# Mutational analysis of a minibinder against a GNAT family acetyltransferase

The binder covered a lysine-rich surface of a GNAT family acetyltransferase from the Microgenomates group, made up of a short helical stretch, the loop leading into it and a second loop near the C-terminus. All structures and effects described here were computed, and none rests on a binding measurement.

Target sequence: MDILYKVTKELDFEQMVDILYETKCLRHPKKRKIYKAAIEKAFQNSQFVVSAWHGTELAGFARVLTDESLYASIWNFMVSPKYQKKGIGKQLINKCLEKYPKLNFFLFAGDNSADFYRKMGFEIHPHGMNLKKGPDVCVIYN

Starting binder, 69 residues: SSSEEDEEEDEKNFVLLMIYFKKEVKKADSKEAKQEAYNETVAIARDIGRSPRMIRKLKRAMREYLKNN

Predicted complex (target, then binder):
């Protein structure tokens, strides 16, 4: 299986939104258009965006928010269910880490992904705090 | 749902609707296309929002945005 990794903000956001609905990150079908617009803006405002492709088919993606000095955070990391368990997720995360090899990385992990991140060197941070004031678009867990 | 919950939901939808509208206006290549973006955004708001107050606020904000865009 030939997977091409791209560092670009020019993504197929229709495919991305389809993946996000399939994985239950997005939930309200009537809000698809305004969710897509918010996601497009979030990716445009991210300092680093990586995606994985099988031909023209989007297989996975991740975005990094960073001050490029102290900290980086990974958001909206997802691998399409069709392409899971093939090392694509590890490659996507590694490309984020390789881009900023001297920064401290932060993310929120879902219940089923903690072991994946531990194997990559992440540790549980016991003091995370969440204040939900903005619109609910995607779940915050990767 | 209480009126406080409805107002909070309206405010969150207002944020998303303005993001959508600004994106569509930036893509537009004519005054007609900008008017279509306005009308479509109102239609979406009516389909998902239930507050006439929120729709009036949205219309006011969109008109203000178009003065400079």

The first of the binder's three helices supplied most of the starting interface. Its Val15, Leu16, Leu17, Ile19 and Tyr20 lay across a patch that included target Ile34, Tyr35, Ala37, Pro135 and Val137, while the second helix faced target Lys30, Lys31 and Lys33. Each candidate was made from, and compared with, the best design up to that point, termed the baseline.

## Lys23Arg/Asp47Ala/Ile48Tyr

Lys23Arg/Asp47Ala/Ile48Tyr was strongly disfavored by the calculation and was discarded. In the baseline, binder Lys23 formed a salt bridge with target Glu40, Asp47 grazed target Lys30, and Ile48 rested against target Lys30 and Lys31. The candidate could not be docked reliably, so its contacts were unknown. A bulky tyrosine may have crowded the lysine loop, but the three mutations could not be separated.

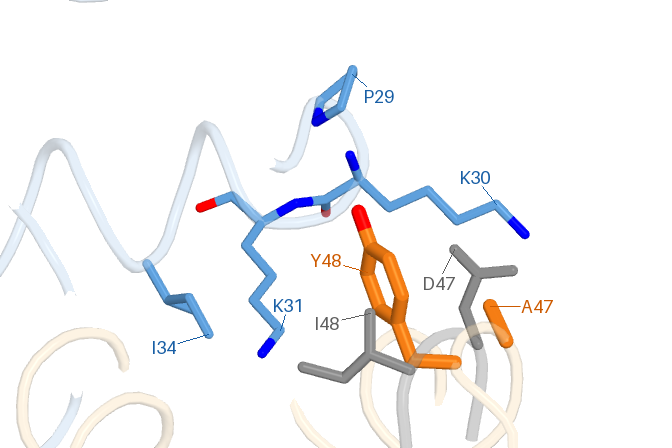
Ile48Tyr and Asp47Ala laid onto the earlier design's pose near target Lys30, Lys31 and Ile34, with old side chains in gray, new ones in orange and target residues in blue. These views use one predicted model apiece and draw its polar contacts as dashes; the discussion ignores those that don't recur across predictions.

## Lys12Glu

With Lys12Glu, the modelled interaction became much stronger, and this candidate became the baseline. Lysine at this first-helix position had touched target Gly134 and Pro135, whereas glutamate touched only Pro135. Binder Ile19 also exchanged its contact with target Lys41 for one with Ala38. No new salt bridge appeared, but the neighboring target loop carries Lys132 and Lys133, so reversing the charge plausibly relieved repulsion.

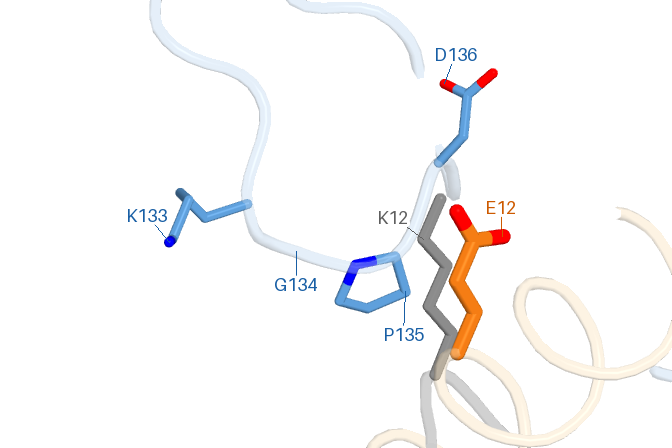
Lys12Glu beside target Lys133, Gly134, Pro135 and Asp136.

## Tyr20Phe

Tyr20Phe was predicted to be tolerated, with no clear gain, and the baseline kept tyrosine. Both rings lay against Lys33, Ile34 and Ala37 of the target helix, suggesting that the hydroxyl contributed little.

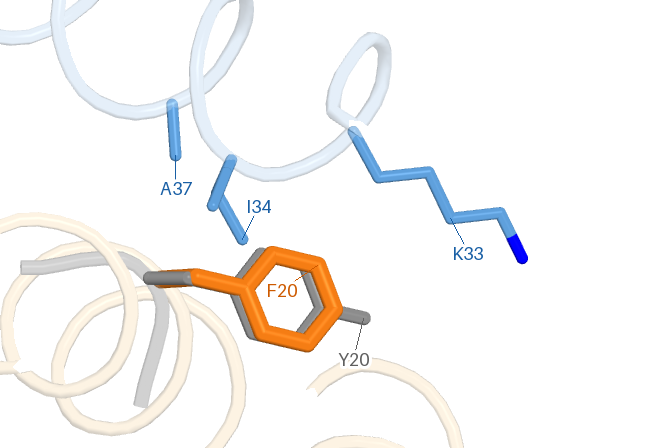
Tyr20Phe with target Lys33, Ile34 and Ala37.

## Lys67Ala

The Lys67Ala candidate scored about level with the baseline and was not adopted. This position, near the end of the binder's third helix, had no lasting contact with the target as either lysine or alanine.

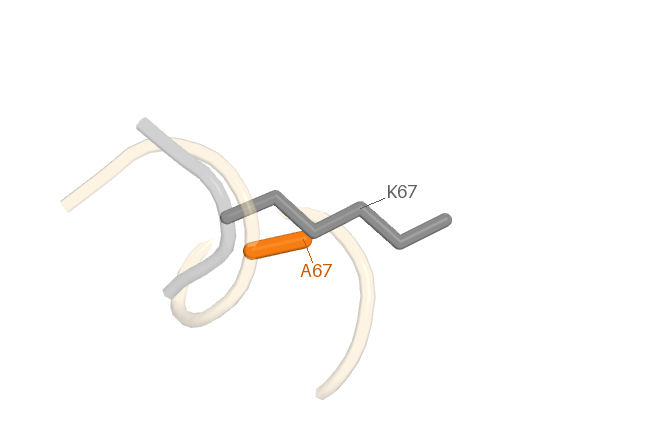
Lys67Ala, with no target residue close enough to be drawn.

## Glu12Asp/Val15Met/Ile48Gln

Glu12Asp/Val15Met/Ile48Gln was computed to be highly unfavorable and was set aside. Binder Glu12 and Val15 had both leaned on target Pro135, and Ile48 on target Lys30, but no dependable binding geometry emerged for the candidate. Shortening the acid, lengthening the side chain next to the proline or making position 48 polar could each have been responsible.

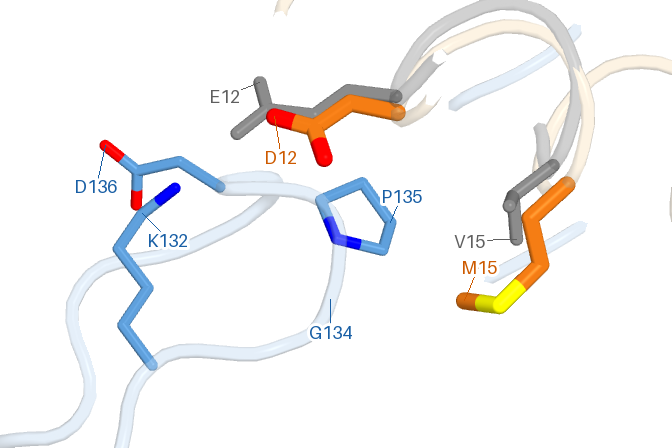
Glu12Asp and Val15Met near target Lys132, Gly134, Pro135 and Asp136.

## Leu17Trp

Leu17Trp scored far below the baseline, and leucine was retained. Tryptophan still met target Ile34, as leucine had, but binder Ile19 moved from target Ala38 to Lys41, and binder Arg50 came close to the similarly charged target Lys31. The large indole may have displaced the binder into a poorer fit with added repulsion.

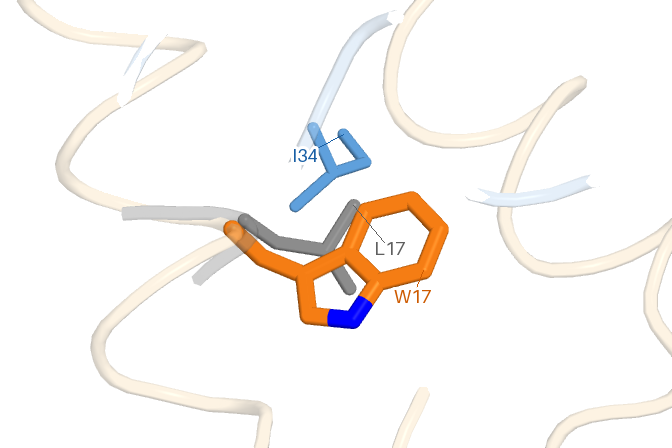
Leu17Trp next to target Ile34.

## Asn13Asp

The calculation favored Asn13Asp, which was carried forward. Asparagine in the first helix had formed a hydrogen bond with target Lys31, whereas aspartate lay against that lysine and formed a salt bridge with it. Binder Glu9 lost its own salt bridge to the same residue. Aspartate adds a charge with almost no change in shape, and position 13 was apparently the better place from which to pair with Lys31.

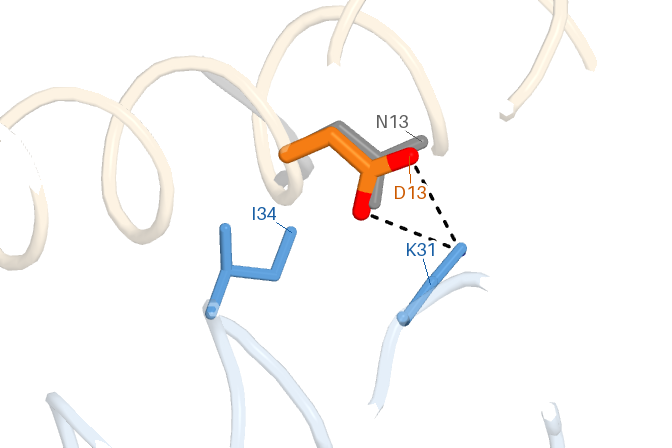
Asn13Asp with target Lys31 and Ile34.

## Tyr20Phe with Asp13 present

On the updated baseline, Tyr20Phe left the modelled interaction essentially unchanged and was not kept. Phenylalanine again reproduced the tyrosine's contacts with target Lys33, Ile34 and Ala37.

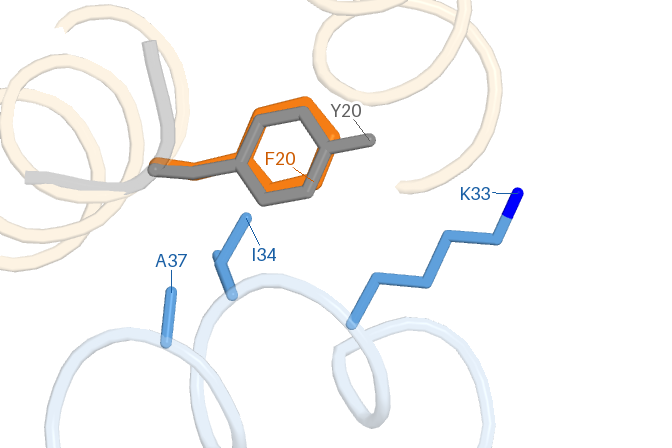
Tyr20Phe against target Lys33, Ile34 and Ala37.

## Glu11Arg/Lys23Ala/Arg46Lys

Glu11Arg/Lys23Ala/Arg46Lys was predicted to be advantageous, and all three mutations entered the baseline. Binder positions 11 and 46 had no persistent target contact before or after. Alanine at position 23 gave up the lysine's contact with target Ala37 and its salt bridge to target Glu40. The contacts therefore did not explain the gain, and no single mutation could be credited, although that salt bridge was evidently dispensable in this combination.

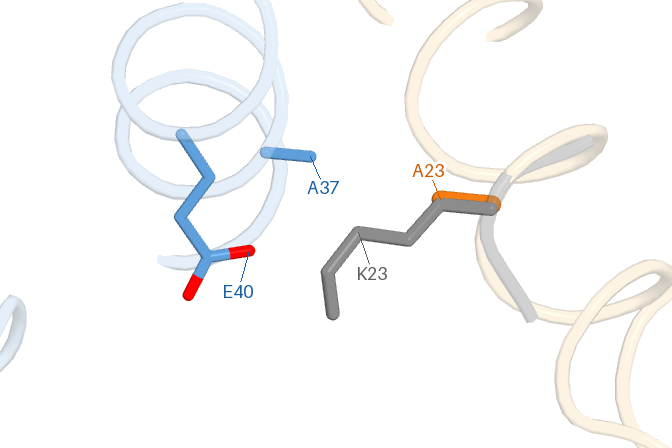
Lys23Ala near target Ala37 and Glu40.

## Tyr20Phe with Ala23 present

Tyr20Phe was again computed to be neutral, so tyrosine stayed. Even with the nearby binder Lys23 gone, either ring covered target Lys33, Ile34 and Ala37, consistent with the aromatic surface being the useful part of the side chain.

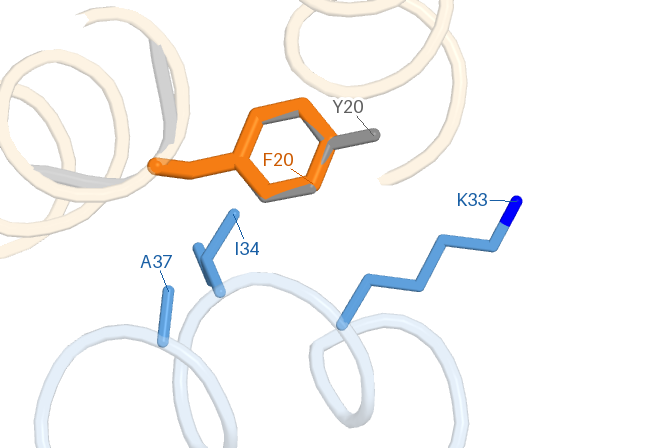
Tyr20Phe alongside target Lys33, Ile34 and Ala37.

## Leu16His

The modelled interaction became much weaker with Leu16His, and the mutation was dropped. Leucine had bridged two parts of the target, touching Ile34 and Tyr35 in the helix and Pro135 and Val137 in the loop. Histidine kept Ile34 and Pro135 and reached Ala38, but lost Tyr35 and Val137. Binder Val15 also parted from target Pro135, and binder Ile19 from target Ala38. A flat, polar ring probably suited this hydrophobic site poorly and unsettled its neighbors.

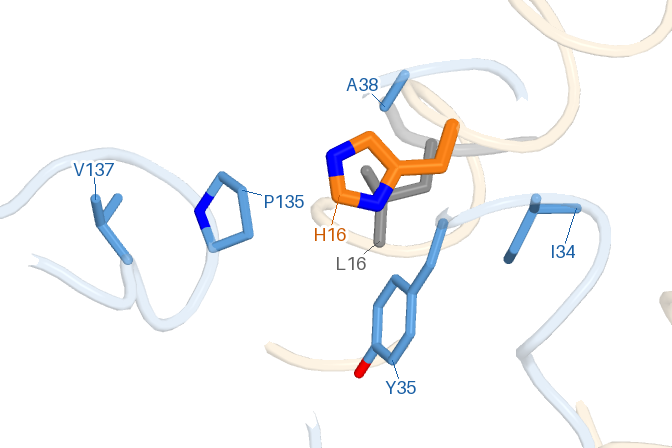
Leu16His among target Ile34, Tyr35, Ala38, Pro135 and Val137.

## Tyr65Phe

Tyr65Phe was neither favored nor disfavored by the calculation, and the baseline stood. Neither ring engaged the target steadily from this third-helix position, so removing the hydroxyl cost no interface contact.

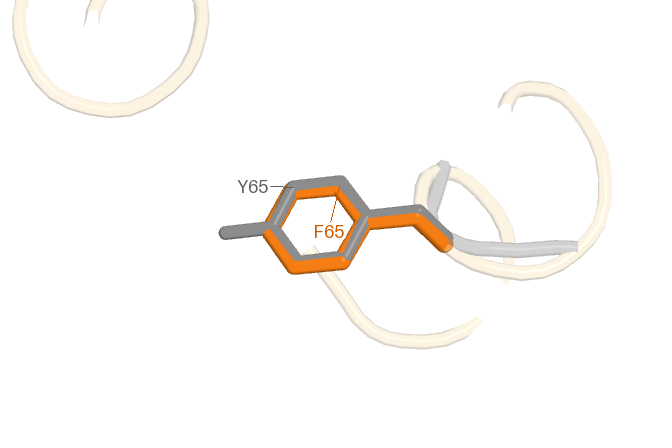
Tyr65Phe, with no target residue near enough to be shown.

## Asp13Trp

Asp13Trp was predicted to be severely damaging and was rejected. Aspartate had sat against target Lys31 in a salt bridge, whereas the tryptophan candidate could not be placed on the target with confidence. Lost charge pairing and much greater bulk were both plausible causes, since the small, neutral asparagine had supported a defined complex in earlier designs.

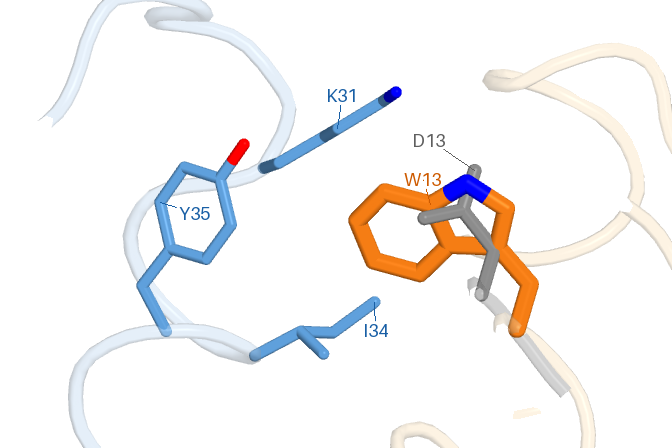
Asp13Trp near target Lys31, Ile34 and Tyr35.

## Arg11Glu/Ile19Thr/Asp47Ser

Arg11Glu/Ile19Thr/Asp47Ser scored below the baseline and was not carried forward. Binder Ile19 had spanned target Ala37, Ala38 and Lys41, but the smaller, more polar threonine reached only Lys41. Binder Asp47, which in this baseline formed a salt bridge with target Lys30, became a serine that only brushed it. Position 11 remained without a steady contact. Either lost interaction could have contributed, and an effect of the reversion at position 11 could not be excluded.

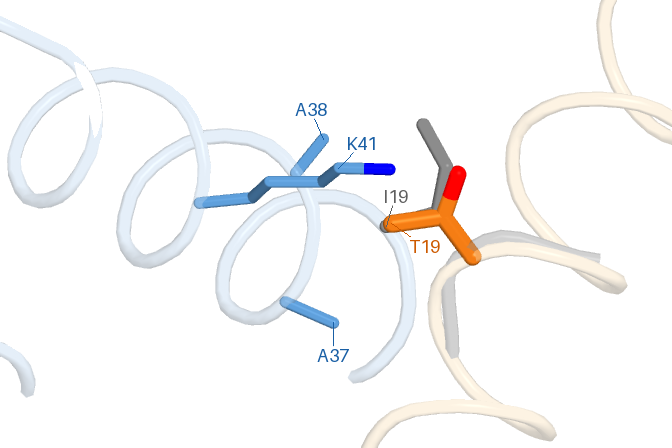
Ile19Thr with target Ala37, Ala38 and Lys41.

## Arg53Lys

Arg53Lys made no appreciable difference to the modelled interaction, and arginine was kept. The exchange preserved the positive charge at a third-helix position where neither residue made sustained contact with the target.

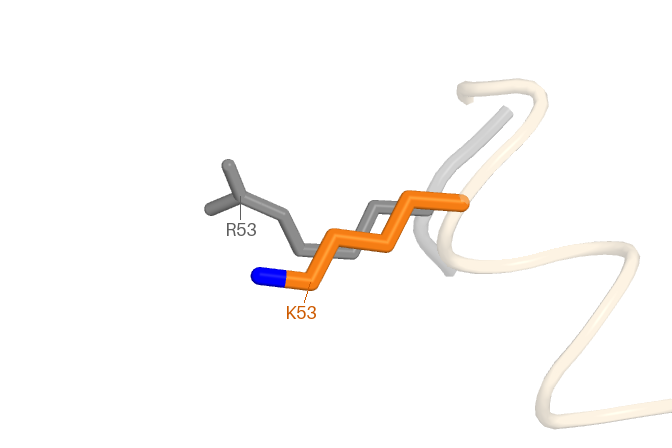
Arg53Lys, with no target residue within drawing range.

## Val15Met/Tyr20Asp/Asp47Tyr

The calculation strongly disfavored Val15Met/Tyr20Asp/Asp47Tyr, leaving the baseline in place. The original residues had supplied packing against target Pro135, an aromatic cover for target Lys33, Ile34 and Ala37, and the salt bridge to target Lys30, respectively. No reliable arrangement of the complex was found for the candidate. Putting a carboxylate on a largely nonpolar patch was a likely penalty, but its share could not be distinguished from that of the other mutations.

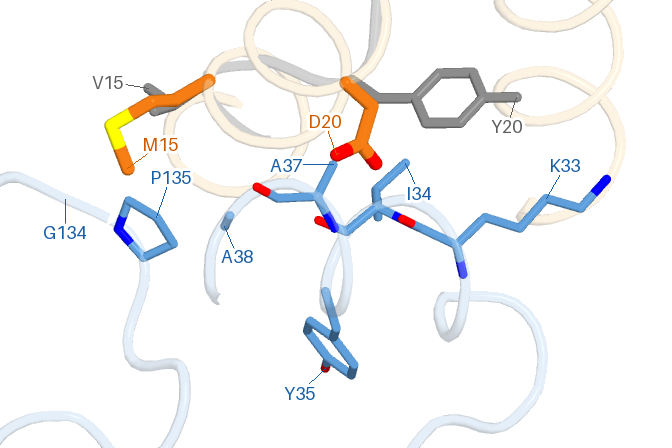
Tyr20Asp and Val15Met laid onto the earlier design's pose near target Lys33, Ile34, Ala37 and Pro135.

## Leu16Tyr

Leu16Tyr was computed to be very unfavorable, and leucine remained. Tyrosine preserved the contacts with target Ile34, Tyr35, Pro135 and Val137, added Ala38, and formed hydrogen bonds to the backbone of target Asp136 and Val137. These extra contacts did not account for the outcome. Together with the histidine result, it suggested that the site accommodated a branched aliphatic side chain better than a rigid ring bearing a polar group.

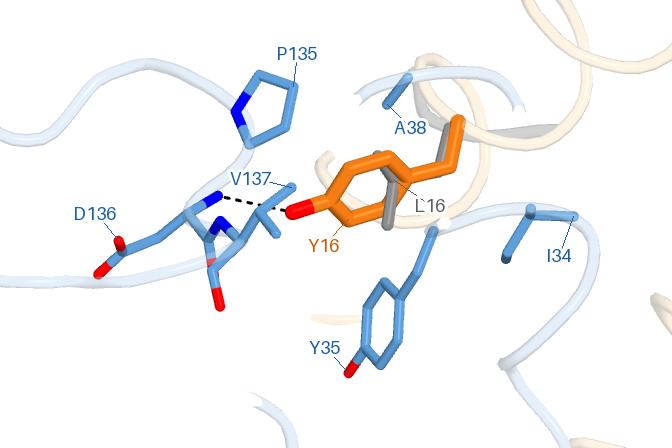
Leu16Tyr among target Ile34, Tyr35, Ala38, Pro135, Asp136 and Val137.

## Final design and interface requirements

The best design overall was the baseline established by Glu11Arg/Lys23Ala/Arg46Lys, which also carried Lys12Glu and Asn13Asp. It scored far above the starting binder, and its interface was predicted with confidence.

Final binder: SSSEEDEEEDREDFVLLMIYFKAEVKKADSKEAKQEAYNETVAIAKDIGRSPRMIRKLKRAMREYLKNN

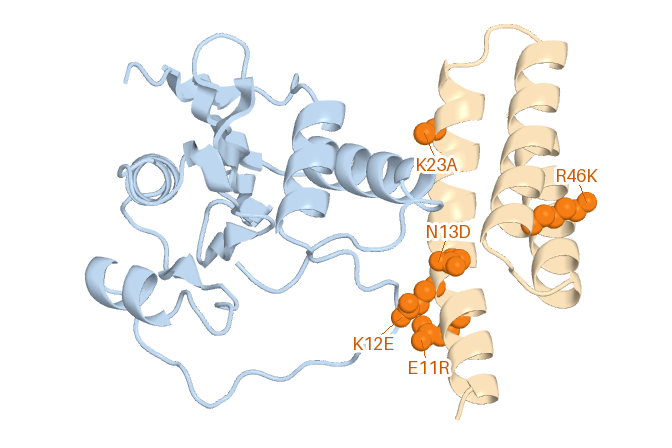
The final complex, with the target in pale blue, the binder in pale orange and the side chains that differ from the start as orange spheres.

The predictions favored a close-fitting hydrophobic center on the binder's first helix. Leucine was preferred at position 16, between target Ile34, Tyr35, Pro135 and Val137, and at position 17, against target Ile34. Tyrosine and phenylalanine served equally at position 20. Val15 on target Pro135 and Ile19 along the target helix completed this center, supported by second-helix Ile44 and Ile48 against the target's lysines. Evidence for positions 15, 19 and 48 came only from combined mutations, and position 44 was not varied.

Around that center, the predictions favored acidic residues facing the lysine-rich rim, most clearly glutamate at binder position 12 and aspartate at 13, the latter paired with target Lys31. Binder Glu40 and Asp47 also formed salt bridges, with target Lys33 and Lys30, although their individual value was not established. The bridge from position 23 to target Glu40 was not required, and the third-helix mutations tested were neutral.

The features to avoid, by these calculations, were lysine at binder position 12, tryptophan at 13 or 17, and histidine or tyrosine at 16, even where the larger side chain added contacts.